Tuning a nanobody against a DUF2508 domain-containing protein

The target is a DUF2508 domain-containing protein, with this sequence: MLQTPSKTTRTLLSPRIPRDNEHERYHPELEEELKECLFCLRRNAMMFDLEVDSDLIEQRIYERQALLCRYRYLLARARELGLHTILKKYQPIG

The starting design is a 112-residue nanobody: EVQLVESGGGLVQAGGSLRLSCVASGIDVRTSLLAWYRQPPGNERDWVATIFGDIIEYADSVKGRFTVSRDNAKNTLYLQMNSLEPEDTATYYCWDEFDGIWGQGTLVTVSS

Residues are numbered sequentially along each chain, not by an antibody scheme. All structures and outcomes here are computed predictions, not laboratory measurements.

The nanobody sits against a helical surface and the target's C-terminal tail. In its CDR1 loop, Arg30 pairs with target Asp49 and Thr31 rests on Ala45. In CDR2, Phe52 covers target Leu41 and Ala45, while Asp54 pairs with Arg64. In CDR3, Glu97 hydrogen-bonds to target Tyr71, Phe98 lies against Leu38, Leu41 and Arg42, and Asp99 pairs with Arg42. Binder Leu33, Trp47 and Ile55 meet the tail.

Each candidate carries substitutions in the nanobody and is compared with the parent, the best design so far.

Problem: Binder Asp54 forms a salt bridge with target Arg64. What happens with D54N, which keeps the shape but removes the charge?

Solution: The calculation disfavors it, and the starting design stays. The candidate has no reliable placement on the target. Losing the salt bridge may matter in this starting context, though there are no new contacts to check that against.

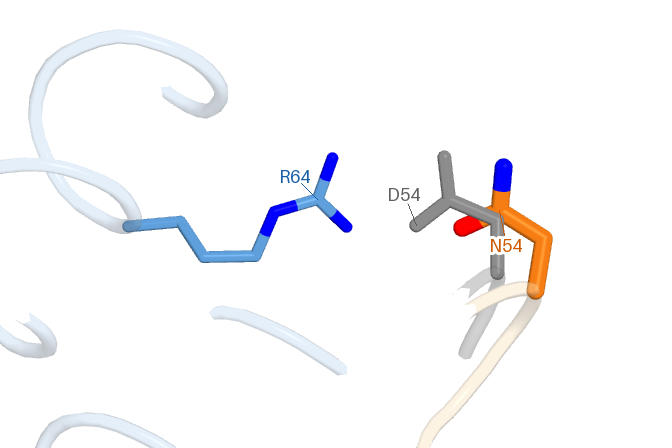
D54N near target Arg64, with the old side chain gray, the new one orange and target residues blue. In every panel, a dashed line is a polar contact in that particular model; only those that persist from model to model count as bonds in the text.

Problem: Binder Ile55 rests on target Ile93, while Gly100 in CDR3 has no lasting contact. How do I55T and G100F fare together?

Solution: They are predicted to stabilize the complex, and this candidate becomes the parent. Thr55 only grazes target Arg64, but Phe100 settles against Leu38, Lys89 and Tyr90. A ring covering nonpolar surface that glycine could not reach is a plausible reason, although neither substitution is tested alone.

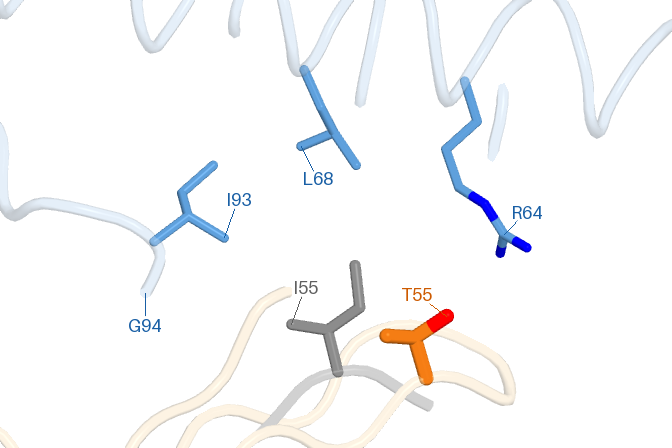
I55T with target Arg64, Leu68, Ile93 and Gly94.

Problem: Binder Asp99 makes a salt bridge with target Arg42. What does the neutral amide of D99N do?

Solution: This substitution is favored and carried forward. Asn99 only brushes Arg42, but binder Phe98 gains a backbone hydrogen bond to that arginine. Binder Trp47 picks up target Ile93 and Phe52 picks up Leu68, while Thr31 loses Ala45 and Asp49. The benefit may come from this resettling more than from the amide's own contact.

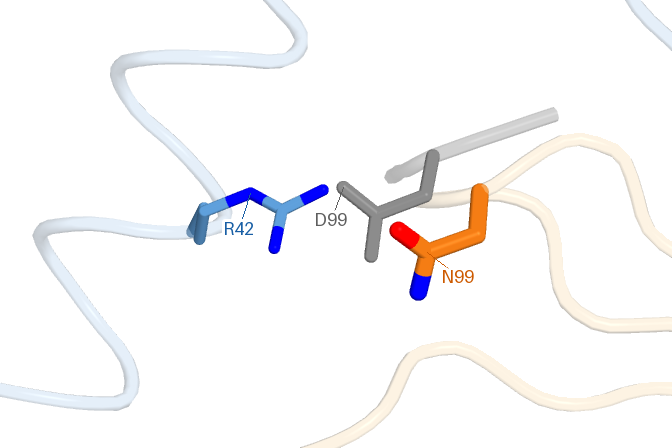
D99N beside target Arg42.

Problem: In the current parent, Leu33 skims target Leu38, and Phe52 covers Leu41, Ala45, Arg64 and Leu68. Binder Gly53 grazes Arg64, and Thr55 now hydrogen-bonds to Gln65 and touches Leu68. What comes of combining L33F, F52L, G53N and T55V?

Solution: The calculation favors the set, which becomes the parent. Phe33 nestles among target Leu38, Leu68, Tyr71 and Ile93. Leu52 keeps only Arg64, and Val55 hardly reaches that residue. Asn53 lies against target Ala45 and Phe48, hydrogen-bonding to the Ala45 backbone and to Arg64. Binder Thr31 also gains Met46 and Asp49. The new ring and hydrogen bonds probably outweigh the lost contacts, but the credit cannot be divided.

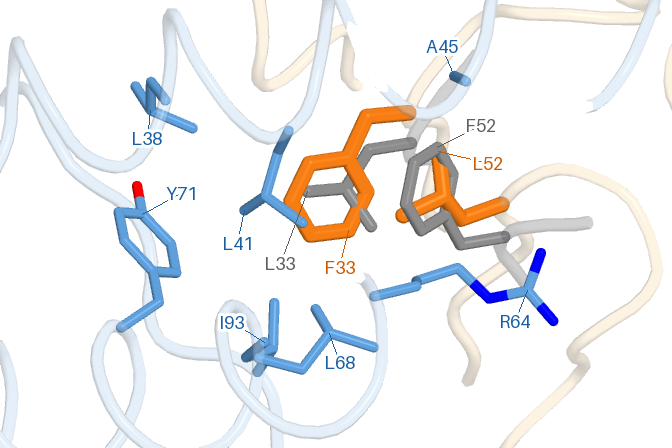
F52L and L33F among target Leu38, Leu41, Ala45, Arg64, Leu68, Tyr71 and Ile93.

Problem: Binder Asn53 hydrogen-bonds to target Ala45 and Arg64, and Glu97 to Tyr71 and the Gln91 backbone. How does the pair N53K and E97V compare?

Solution: It is predicted to destabilize the complex, so the parent stands. Lys53 keeps the packing and finds a salt bridge with target Asp49, but Val97 scarcely reaches Leu38 and Tyr71. Both positions lose their original hydrogen bonds, a cost the new charge pair apparently does not cover.

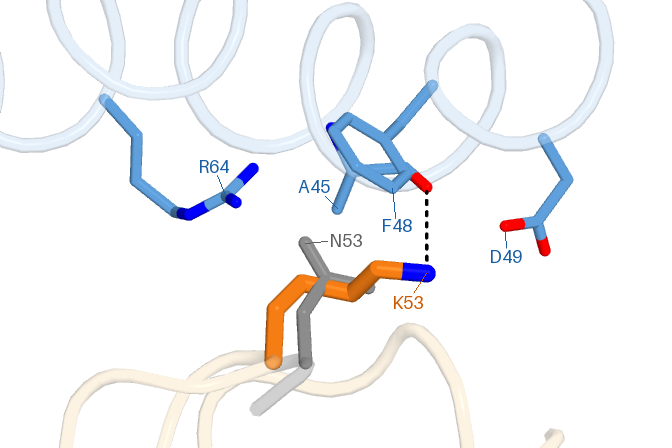
N53K with target Ala45, Phe48, Asp49 and Arg64.

Problem: Binder Asn53 also lies against target Ala45 and Phe48. What about N53L alone, a nonpolar side chain of similar size?

Solution: Leucine is disfavored and dropped. It fits against target Ala45, Phe48 and Arg64 but cannot make the amide's hydrogen bonds, and binder Asp54 loses touch with Phe48. As with lysine, packing alone seems a poor replacement for those polar links.

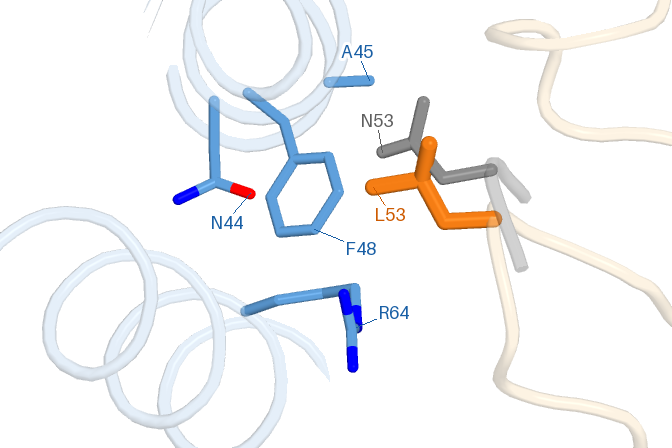
N53L with target Asn44, Ala45, Phe48 and Arg64.

Problem: Binder Leu52 and Asn53 both contact target Arg64, Phe98 covers Leu38, Leu41 and Arg42, and Asn99 now hydrogen-bonds to Arg42. What follows from L52Y, N53V, F98L and N99Q?

Solution: The calculation strongly disfavors this candidate and finds no dependable binding mode. Removing both the Asn53 amide and the Phe98 ring could explain it, but the individual effects are hidden.

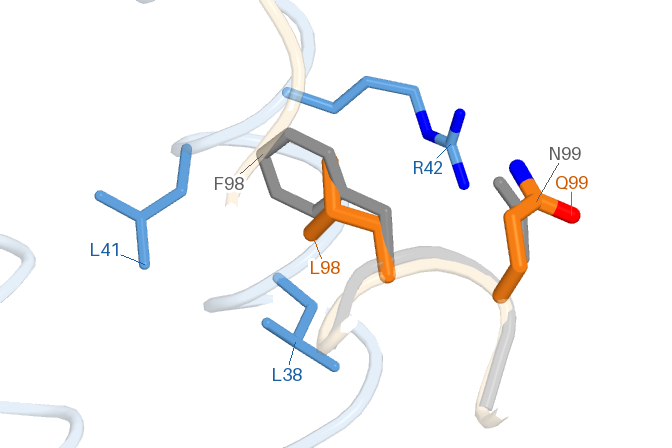
F98L and N99Q laid onto the parent's pose, near target Leu38, Leu41 and Arg42.

Problem: Binder Phe33 sits among target Leu38, Leu68, Tyr71 and Ile93. What is the effect of F33P?

Solution: A large destabilization is predicted, with no trustworthy pose, and the parent stays. Proline is probably too short to fill this hydrophobic patch, and it may also distort the binder's backbone.

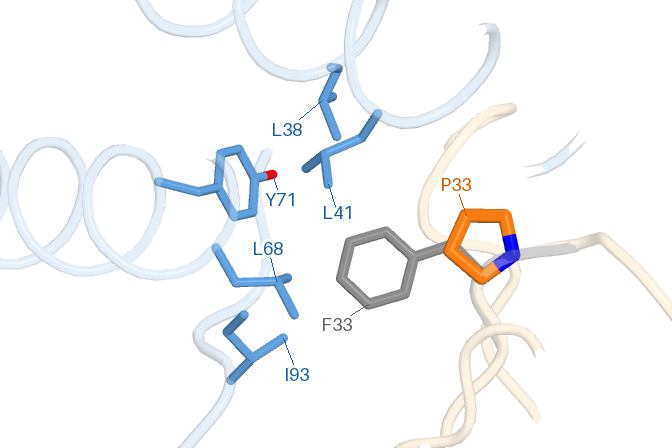
F33P laid onto the parent's pose, near target Leu38, Leu41, Leu68, Tyr71 and Ile93.

Problem: Binder Leu52 touches target Arg64, Trp95 and Glu97 meet Gln91, and Phe100 covers Leu38, Lys89 and Tyr90. Where do L52E, W95R, E97R and F100W lead?

Solution: They are heavily disfavored, and the model cannot place the nanobody with confidence. Arginines at 95 and 97 would bring positive charge toward a tail carrying lysines and erase the glutamate's hydrogen bonds. That is one possible cause among several.

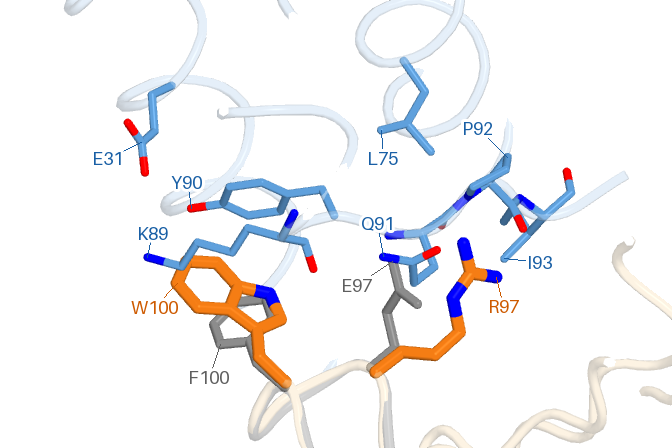
F100W and E97R laid onto the parent's pose, near target Glu31, Leu75 and the stretch from Lys89 to Ile93.

Problem: Binder Arg30 pairs with target Asp49, Trp95 and Glu97 contact Gln91, and Phe98 lies on Leu38, Leu41 and Arg42. What do R30D, W95I, E97W and F98V do?

Solution: This set is also predicted to destabilize the complex greatly, leaving its arrangement uncertain. Asp30 would face a like charge, Trp97 lacks the carboxylate, and positions 95 and 98 lose their rings. Any of these could contribute.

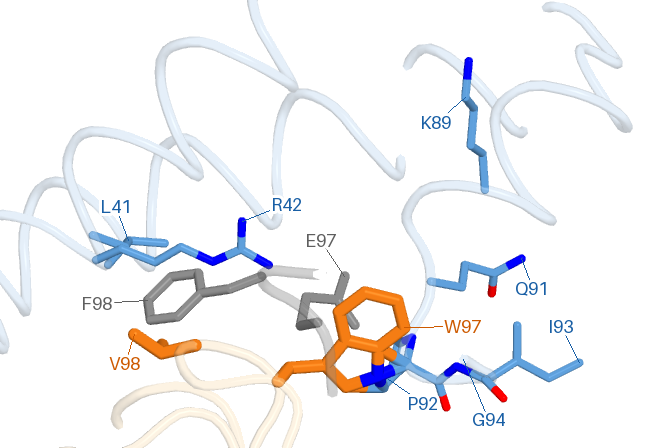
E97W and F98V with target Leu41, Arg42, Lys89 and the stretch from Gln91 to Gly94.

Problem: In this parent, Asp54 touches target Phe48 as well as pairing with Arg64. How does D54T fare?

Solution: The prediction is essentially unchanged, and the parent is kept. Thr54 retains Phe48 and hydrogen-bonds to Arg64, so the charge appears dispensable here. The earlier D54N result came in a different parent, without Asn53 also holding Arg64, which may account for the contrast.

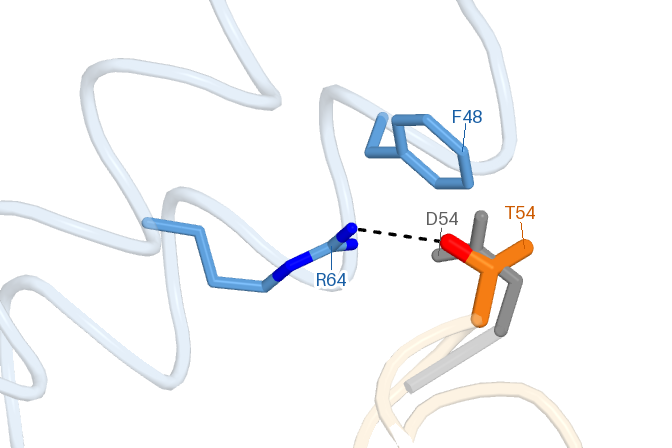
D54T with target Phe48 and Arg64.

Problem: Binder Phe98 spans target Leu38, Leu41 and Arg42. What happens with F98Q alone?

Solution: Glutamine is sharply disfavored, and no convincing pose emerges. This single substitution points to Phe98 as an anchor, probably because a flexible, polar side chain cannot cover the leucines as a flat ring does.

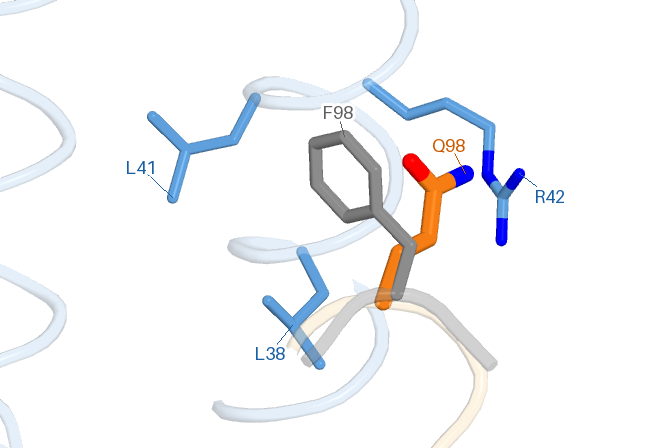
F98Q laid onto the parent's pose, near target Leu38, Leu41 and Arg42.

Problem: Binder Thr31 contacts target Ala45, Met46 and Asp49, while Phe100 contacts Leu38, Lys89 and Tyr90. What is the result of T31E with F100I?

Solution: The complex is predicted to be much less stable, so neither is kept. Glu31 holds only Met46, Ile100 no longer reaches Leu38, and binder Arg30 loses its salt bridge to Asp49. Repulsion between Glu31 and Asp49, thinner coverage at position 100, or both may be responsible.

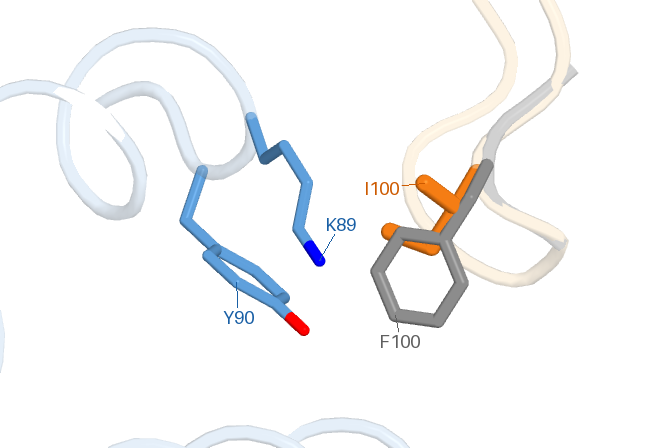
F100I near target Lys89 and Tyr90, with the parent laid onto the candidate's pose.

Problem: Binder Phe33, Phe98 and Phe100 all converge on target Leu38, and Asn99 bonds to Arg42. How do F33Y, F98R, N99S and F100L perform?

Solution: The calculation comes out strongly against them, without a credible pose. Arg98 would put a positive charge beside target Arg42 and the leucines. That is a likely liability, and it leaves the other substitutions impossible to judge.

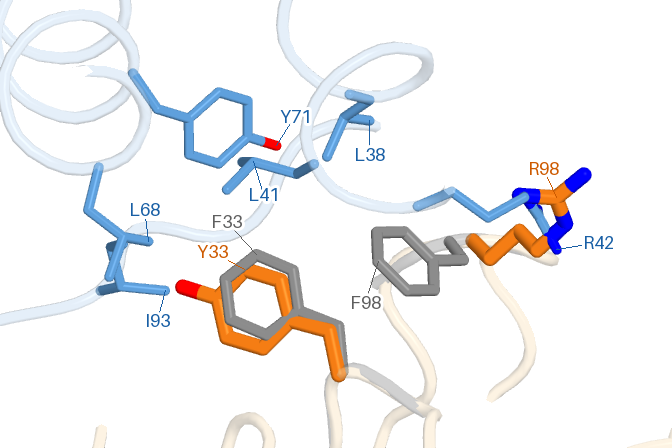
F33Y and F98R laid onto the parent's pose, near target Leu38, Leu41, Arg42, Leu68, Tyr71 and Ile93.

Problem: Binder Leu52 touches target Arg64, and Phe98 covers Leu38, Leu41 and Arg42. What if L52F restores the original ring while F98N introduces an amide?

Solution: The pair is strongly disfavored, and the placement is again unresolved. Given the glutamine result, a polar residue at 98 could be explanation enough, so little can be said about Phe52.

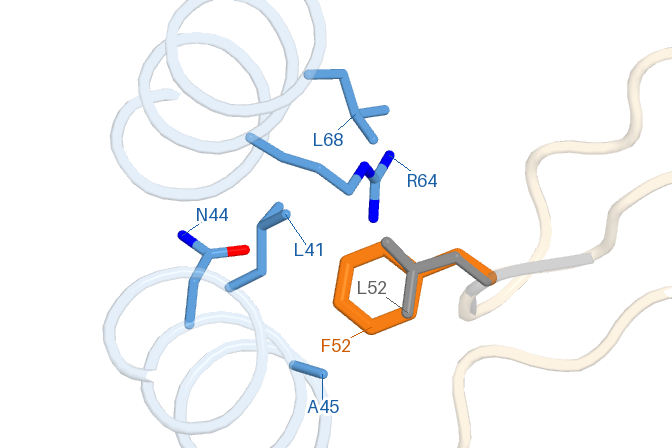
L52F laid onto the parent's pose, near target Leu41, Asn44, Ala45, Arg64 and Leu68.

Problem: Binder Thr31 rests against target Ala45, Met46 and Asp49. What does T31Q change?

Solution: The calculation shows no clear preference, and the parent remains. Gln31 gives up Ala45, keeps Met46 and Asp49, and hydrogen-bonds to the latter, while binder Phe98 picks up Ala45. The gains and losses seem to balance.

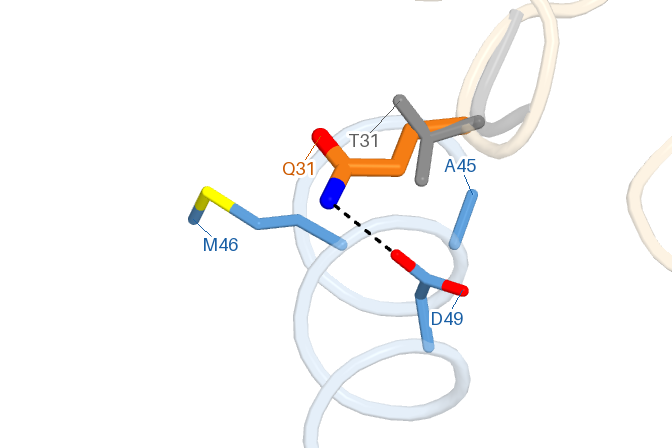
T31Q with target Ala45, Met46 and Asp49.

The best design overall carries L33F, F52L, G53N, I55V, D99N and G100F. The calculation favors it by a wide margin over the start and models its interface with confidence.

Its sequence is: EVQLVESGGGLVQAGGSLRLSCVASGIDVRTSFLAWYRQPPGNERDWVATILNDVIEYADSVKGRFTVSRDNAKNTLYLQMNSLEPEDTATYYCWDEFNFIWGQGTLVTVSS

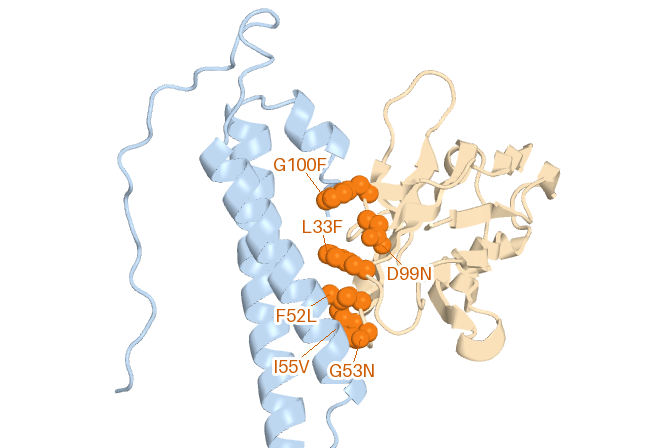
The final complex, with the target pale blue, the binder pale orange and side chains that differ from the start as orange spheres.

For this target, the predictions favor aromatic rings around its Leu38. Binder Phe98 covers the Leu41 and Arg42 side, Phe33 fills the patch toward Leu68, Tyr71 and Ile93, and Phe100 extends to Lys89 and Tyr90. The evidence is most direct at 98 and 33. Binder Tyr37, Trp47, Trp95 and Trp102 meet the target's tail.

Around that core, the predictions favor well-placed polar groups: Asn53 bridging target Ala45 and Arg64, Glu97 linking Tyr71 and Gln91, Arg30 facing Asp49, and asparagine rather than aspartate at 99. Position 54 accepts aspartate or threonine, and position 31 threonine or glutamine.

They argue against polar replacements at 98, proline at 33 and leucine at 53. Acidic residues near target Asp49, and the loss of binder Glu97 or Trp95, also look risky, though these appear only in combination with other substitutions.